Reshaping a nanobody against a PilZ domain protein

The target is a PilZ domain-containing protein from Bacillaceae. Its site is a stretch of strands and adjoining loops where charged side chains mix with hydrophobic patches.

Target sequence: MRYKREEAFRFQFRTPLEATVKIIHLNRKKQETPSFPAAIMDISPNGTKFKSPMDIAIDENQYLMEISFNLDEKSIRMLGEPVWKKSVGSHSIYGFNGLEDEQTRCEIIQALKEYSKKLYHDLKTKQ

Starting nanobody: QVQLVESGGGLVRPGGSLRLSCAASGSGVDFSNMGWYRQAPGKQRELVARIFLVGYPVYADSVKGRFTISRDNAKNAVYLQMNSLKPEDTAVYYCNAMERSEDHEEYWGQGTQVTVSS

This is the structural model for those sequences.
């Protein structure tokens, strides 16, 4: 029987969150490439779903990537690897598996909770 | 159906070495990253080391320079060479692997005990 980890939660952004992605390794070779733009559609402590106009050949190559974004005034960097791709018009949607130590995962959860509180407060005060 | 099978735990004196091994049983499984976590009694489970498909390793600060993670992608196996062991390394060590799928499925081994004692 498969043993599954329960995801604490997955947060879906109403407006995708601006991010940048940097390729750290292509196959076994370290890369020194400029970052490229992405937008995070959802996030959990273990990974993201993001979209980008950059077409990455994940079926042919192995990538290690770093996704960087700001959440609740915190700069977060997640190291991980793309695991699936769906092409949609002029862009692609990627599934991204990142594994962080337990402290970093707790920090992401805390930042998402604070972000959600501020968003709820803002909606309530503007009505 | 996939199971992670761990081996190599045991009792060792401080300064000694152990090598943990973990292999997946079953067919058709494609893993992205694999790694080792540990949990001492009364403590939170913590990351020890992980290794991405490209072979890039990440280590907890407490084990850097003493532990080495490696993987064999053809065998769906991950290894942890533990050198210069200390009493604070005493814990149950768990193998972990993430499936390359849309569901981000994660697998855990049953754990193997490592005890470092005089």
């Amino acid at each position: 029987m498969r043993y599954k980890r329960e995801e604490a939660f997955r947060f879906q952004f109403r407006t995708p969150l601006e991010a940048t992605v940097k390729i750290i390794h292509l196959n076994r070779k370290k890369q020194e490439t400029p970052s490229f733009p992405a937008a995070i559609m959802d996030i959990s402590p273990n990974g993201t779903k993001f979209k980008s106009p950059m077409d990455i050949a994940i079926d042919e190559n192995q990538y290690l990537m770093e996704i960087s974004f700001n959440l609740d005034e915190k700069s977060i960097r997640m190291l991980g690897e793309p695991v699936w791709k769906k092409s949609v018009g002029s862009h692609s949607i990627y599934g991204f598996n990142g594994l962080e130590d337990e402290q970093t995962r707790c920090e992401i959860i805390q930042a998402l909770k604070e972000y959600s509180k501020k968003l709820y407060h803002d909606l309530k005060t503007k009505q | 159906q996939v199971q992670l099978v761990e081996s190599g735990g045991g009792l060792v004196r401080p300064g000694g070495s152990l090598r943990l091994s973990c292999a997946a049983s079953g067919s058709g499984v494609d893993f992205s990253n694999m790694g080792w976590y540990r949990q001492a009694p009364g403590k939170q489970r913590e990351l020890v080391a992980r290794i991405f498909l490209v072979g890039y390793p990440v280590y907890a600060d407490s084990v850097k320079g003493r532990f080495t993670i490696s993987r064999d992608n053809a065998k769906n196996a991950v290894y942890l060479q533990m050198n210069s062991l200390k009493p604070e390394d005493t814990a149950v060590y768990y193998c972990n692997a993430m499936e390359r799928s849309e569901d981000h499925e994660e697998y855990w081994g049953q754990g193997t005990q490592v005890t470092v004692s005089s």

Numbering is sequential along each chain and follows no antibody scheme. The binder's CDR2 loop initially covers target Leu64, Leu79 and Glu81, while CDR3 reaches the target's N-terminal segment and the area around Trp84. Every structure and change in binding here is computed, not measured. Each round modifies the reference, the best design so far, and only improvements carry forward.

The bottom line on the first round, F52H+E106Y, is poorer predicted binding. Binder Phe52 originally rests against target Leu64 and Leu79 through Glu81, and binder Glu106 forms a salt bridge with target Arg5. The variant cannot be placed reliably, so its contacts are unknown.

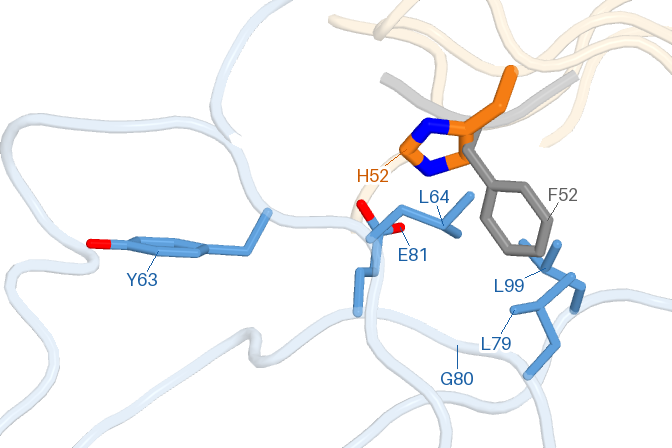
F52H near target Leu64, Leu79 and Glu81, with the old side chain gray, the new one orange and target residues blue. These views use one predicted model apiece and draw its polar contacts as dashes; only those that persist from model to model count as bonds in the text.

In this binder, S32T+Y107V leaves predicted binding about the same. Threonine trades serine's hydrogen bonds to target Glu81 and Asn97 for packing against Glu81 and Val83. Valine only grazes target Arg2, where tyrosine rests, and binder Glu106 loses its salt bridge.

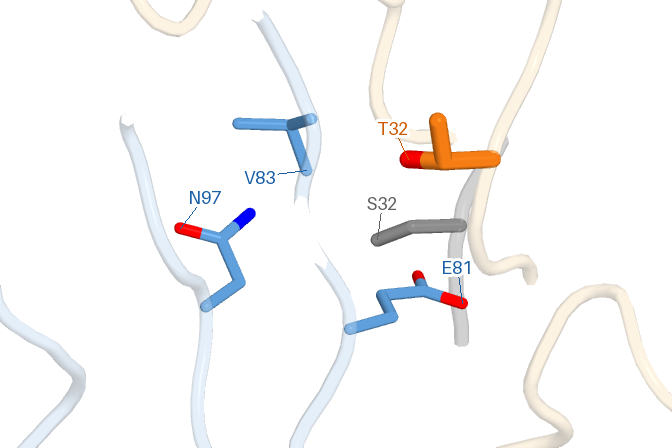
S32T beside target Glu81, Val83 and Asn97.

The R50F+R100Y variant is predicted to engage the target less strongly than the reference. It removes one arginine paired with target Glu100 and another lying against target Val83. Losing the charge pair may matter, but there is no dependable pose to check.

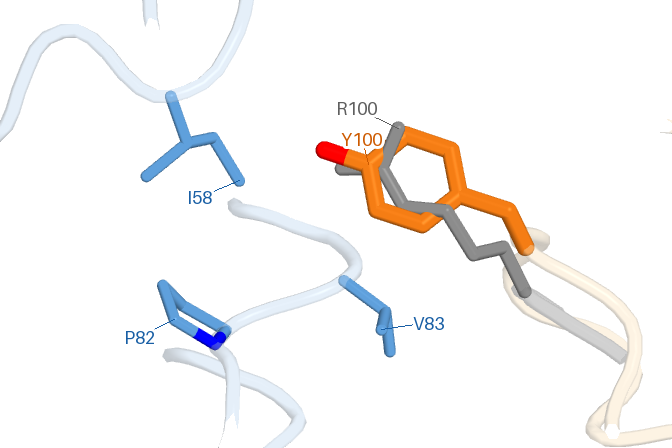
R100Y beside target Ile58, Pro82 and Val83.

For F52I+L53M, predicted affinity is far higher, making this the new reference. The smaller isoleucine keeps target Glu81 but leaves Leu64, Leu79 and Gly80 for Leu99, while methionine stays against target Gln62. Binder Val58 now meets target Asp101, and binder Arg100 bridges to target Asp59, although CDR1 loses hydrogen bonds to target Glu81. The binder seems to settle differently, and neither substitution can take sole credit.

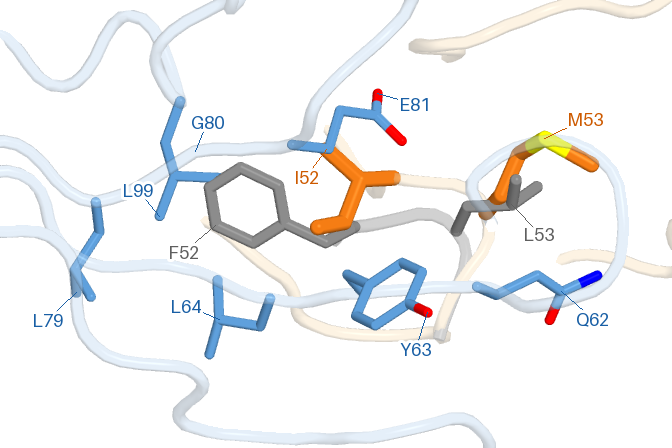
F52I+L53M among target Gln62, Leu64, Glu81 and Leu99.

If you make D103M+E106L, predicted binding drops sharply. Binder position 103 has little contact before or after. Leucine at 106 keeps the backbone hydrogen bond to target Tyr3 but loses glutamate's packing and salt bridge with target Arg5, a plausible part of the cost.

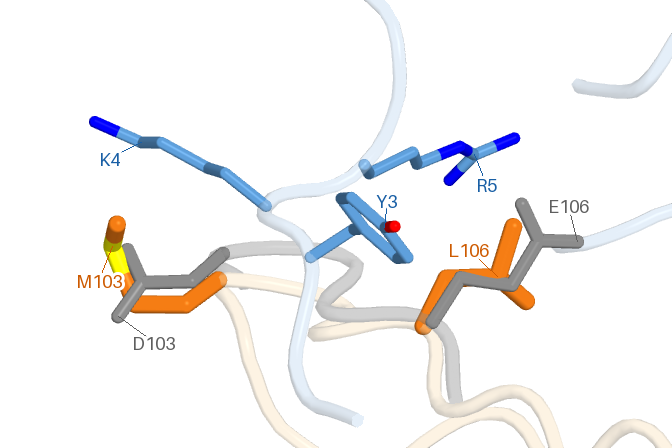
D103M+E106L along target Tyr3, Lys4 and Arg5.

The verdict on V54A+H104R is improved predicted binding, and both join the reference. Alanine gives up valine's contacts with target Asn27, Tyr63 and Leu64, keeping Gln62. Where histidine only brushes the surface, arginine bridges to target Glu7 and hydrogen-bonds to target Asn97, perhaps outweighing repulsion from target Arg10 nearby.

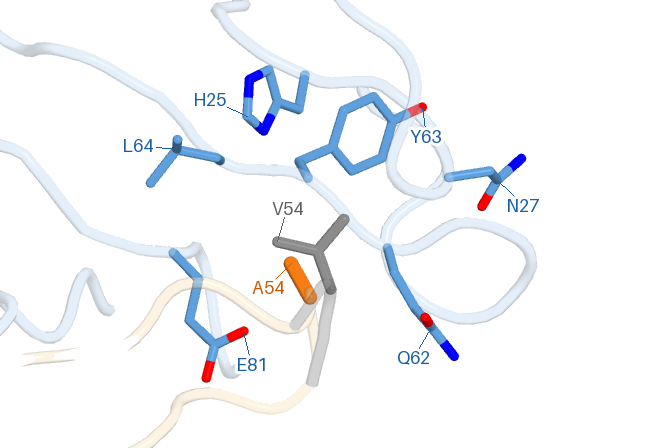
V54A near target Asn27, Gln62, Tyr63 and Leu64.

In this binder, R50N+R104Q hardly alters predicted binding. The salt bridges to target Glu100 and Glu7 disappear, but so do close approaches to the like charges of target Arg5 and Arg10. The new amides still contact target Glu100 and Asn97, and binder Tyr37 adds a hydrogen bond to that glutamate, so gains and losses may cancel.

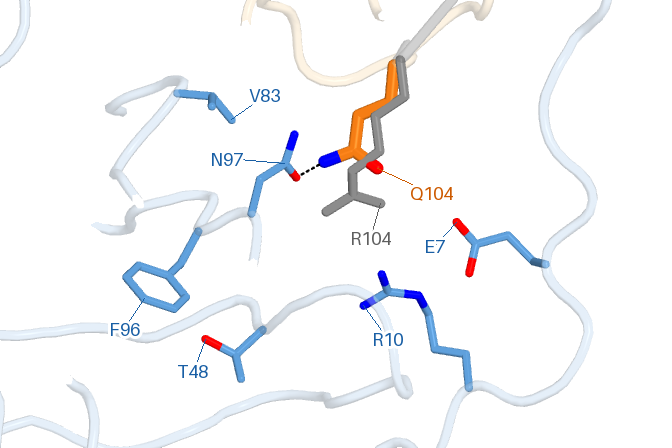
R104Q near target Glu7, Arg10 and Asn97.

The R50Y+Y107W variant is expected to bind less strongly than the reference. Tyrosine replaces the salt bridge to target Glu100 with a hydrogen bond to its backbone, and binder Val58 loses target Asp101. Tryptophan covers target Met1 as well as Arg2, apparently without making up the difference.

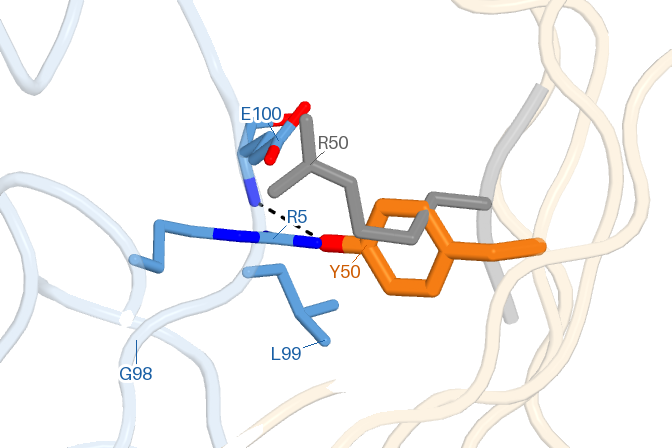
R50Y near target Arg5, Leu99 and Glu100.

For R104Y+E106I, computed affinity is far below the reference's. Both new side chains lie against target Arg5, and tyrosine hydrogen-bonds to it, but the salt bridges to target Glu7 and Arg5 are gone. Packing seems a poor replacement for charge pairing in this polar corner.

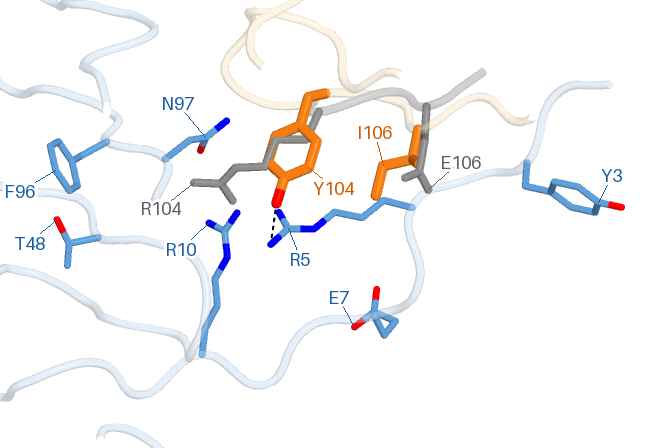
R104Y+E106I near target Tyr3, Arg5, Glu7 and Arg10.

If you make G55F+Y56R, predicted binding falls steeply. In the reference, binder Gly55 skims target Arg28, and binder Tyr56 covers target Leu64 and Leu99. No trustworthy pose emerges, though bulk in place of glycine could strain the loop, and arginine may suit the leucines poorly.

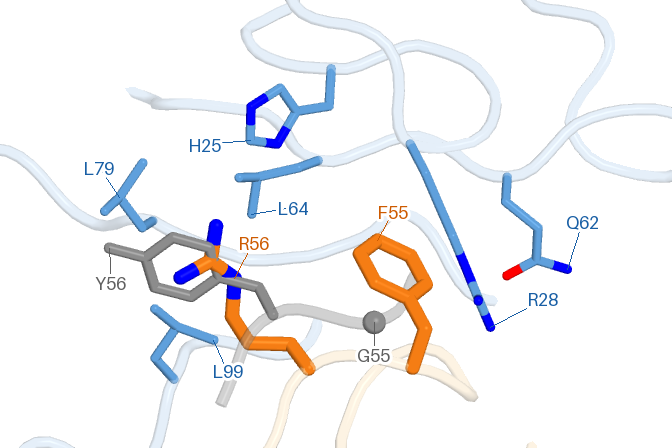
G55F+Y56R near target Arg28, Leu64 and Leu99.

The bottom line on G55T+R100Q is much poorer predicted binding. The glycine is again replaced, along with an arginine that bridges to target Asp59 and hydrogen-bonds to the backbone of target Ile58 and Pro82. Either loss could be responsible, and the variant's placement is uncertain.

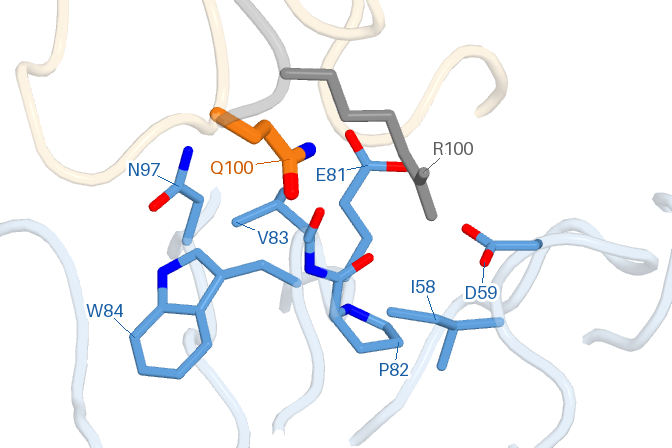
R100Q laid onto the earlier design's pose, near target Ile58, Asp59, Pro82 and Val83.

In this binder, V58K+E106D greatly reduces predicted binding. Aspartate preserves glutamate's bonds to target Tyr3 and Arg5. Lysine, however, loses valine's fit against target Leu99 and Asp101, and binder Arg50 loses its bridge to target Glu100. The contacts point toward position 58 without proving it responsible.

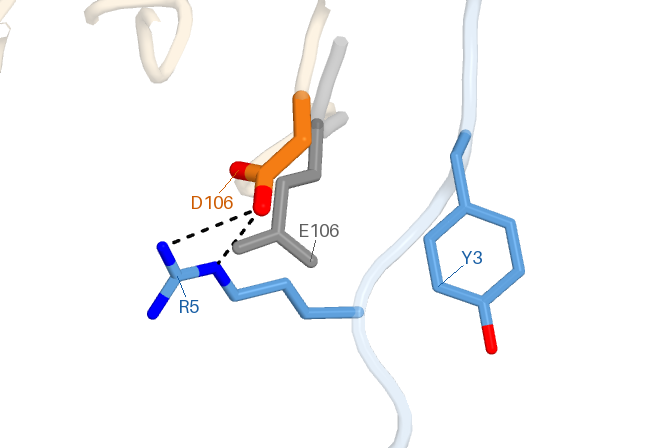
E106D beside target Tyr3 and Arg5.

The V58N+Y107V variant is modelled as binding far less strongly than the reference. Asparagine exchanges packing against target Leu99 and Asp101 for a hydrogen bond to the target Glu100 backbone, while valine at 107 scarcely reaches target Arg2. Since an earlier pairing tolerates Y107V, suspicion again falls on position 58.

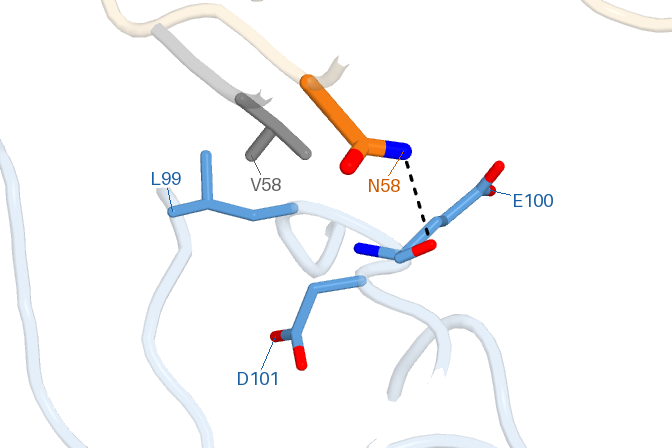
V58N beside target Leu99, Glu100 and Asp101.

For S32G+E105W, predicted affinity is higher, and the variant becomes the reference. Tryptophan lays its broad ring along target Arg2, Tyr3 and Lys4, which glutamate only skims. Glycine gives up serine's hydrogen bond to target Asn97, while binder Asn33 and Ala54 gain hydrogen bonds to target Gly98 and Arg28, respectively. Both added packing and loop adjustment may contribute.

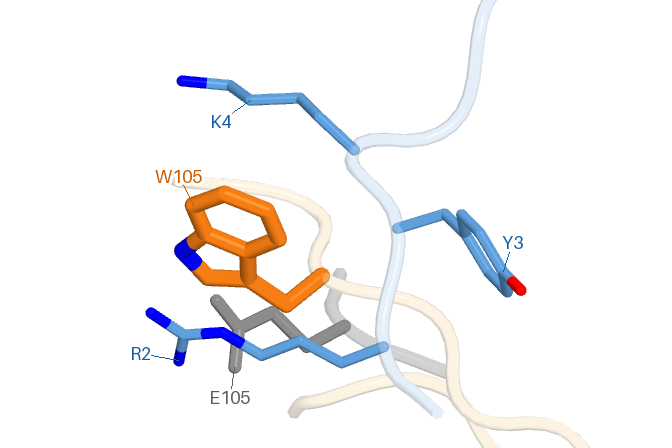
E105W along target Arg2, Tyr3 and Lys4.

If you make A54G+Y107F, predicted binding roughly stays put. Glycine keeps the backbone hydrogen bond to target Glu81 but loses target Arg28 and Gln62. Phenylalanine rests on target Arg2 as tyrosine does, suggesting that the hydroxyl is dispensable.

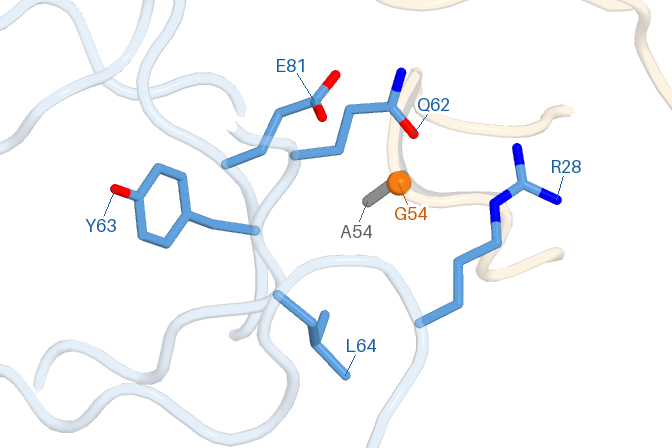
A54G near target Arg28, Gln62 and Glu81.

The verdict on I52R+V58A is much weaker predicted binding. Arginine retains isoleucine's contacts with target Glu81 and Leu99 and hydrogen-bonds to the target Gly98 backbone, a bond that binder Asn33 loses. Alanine makes no lasting contact, probably being too short to reach target Leu99 and Asp101.

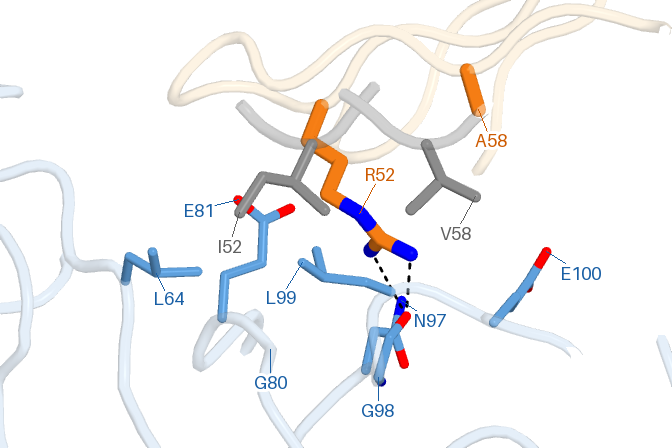
I52R+V58A near target Glu81, Gly98, Leu99 and Glu100.

In this binder, R50V+R100K sharply lowers predicted binding. Valine cannot bridge to target Glu100. Lysine stays against target Val83 but loses the target Asp59 bridge and the hydrogen bonds to the target backbone. This suggests that arginine's branched tip offers more than charge alone.

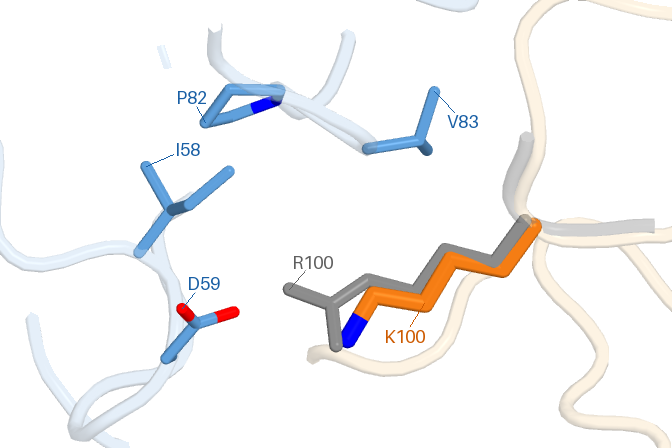
R100K near target Ile58, Asp59 and Val83.

The D103E+Y107F variant is predicted to bind about as strongly as the reference, which stays unchanged. The longer glutamate turns a glancing contact with target Lys4 into a salt bridge. Phenylalanine again packs against target Arg2, but binder Glu99 loses its bridge to that arginine, possibly offsetting the gain.

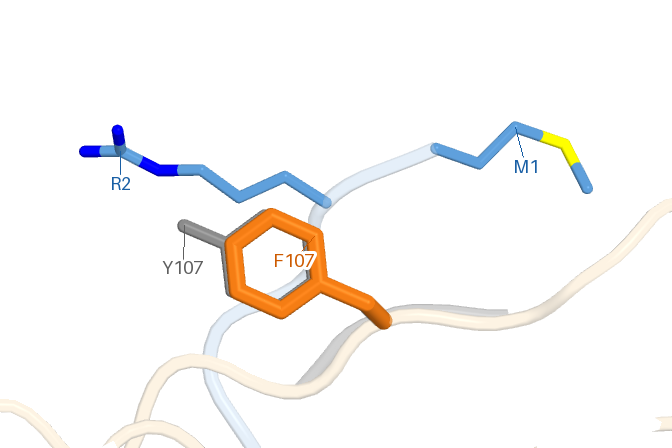
Y107F beside target Met1 and Arg2.

The best design overall carries S32G+F52I+L53M+V54A+H104R+E105W. It has a confidently modelled interface and is predicted to bind far better than the start.

Final sequence: QVQLVESGGGLVRPGGSLRLSCAASGSGVDFGNMGWYRQAPGKQRELVARIIMAGYPVYADSVKGRFTISRDNAKNAVYLQMNSLKPEDTAVYYCNAMERSEDRWEYWGQGTQVTVSS

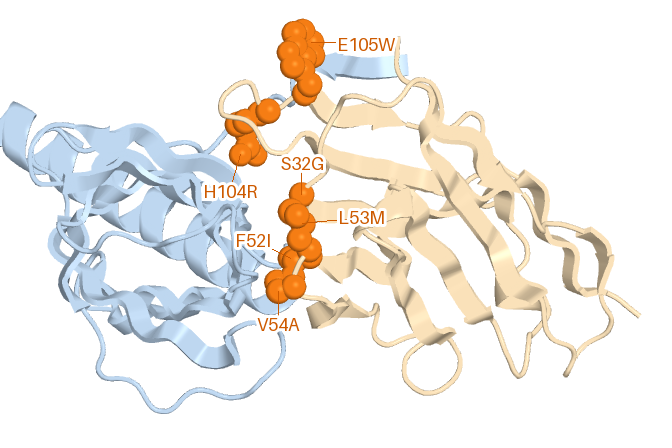
The final complex, with the target pale blue, the binder pale orange and side chains that differ from the start as orange spheres.

Against this target, the predictions favor a largely hydrophobic CDR2. Binder Ile52, Tyr56 and Val58 gather around target Leu99, while binder Met53 and a small residue at 54 offer backbone hydrogen bonds to target Glu81. In CDR3, they favor Arg100 for target Asp59 and the nearby backbone, an acid at 106 for target Arg5, and aromatic rings at 105 and, less decisively, 107 along the target's N-terminal strand. Binder positions 50 and 104 accept arginines or, together, neutral amides.

Because substitutions come in pairs, individual preferences remain inferences. With that caution, the predictions argue against aromatics or valine at binder position 50, replacing binder Gly55 or Arg100, a polar or smaller side chain at 58, and a hydrophobic one at 106.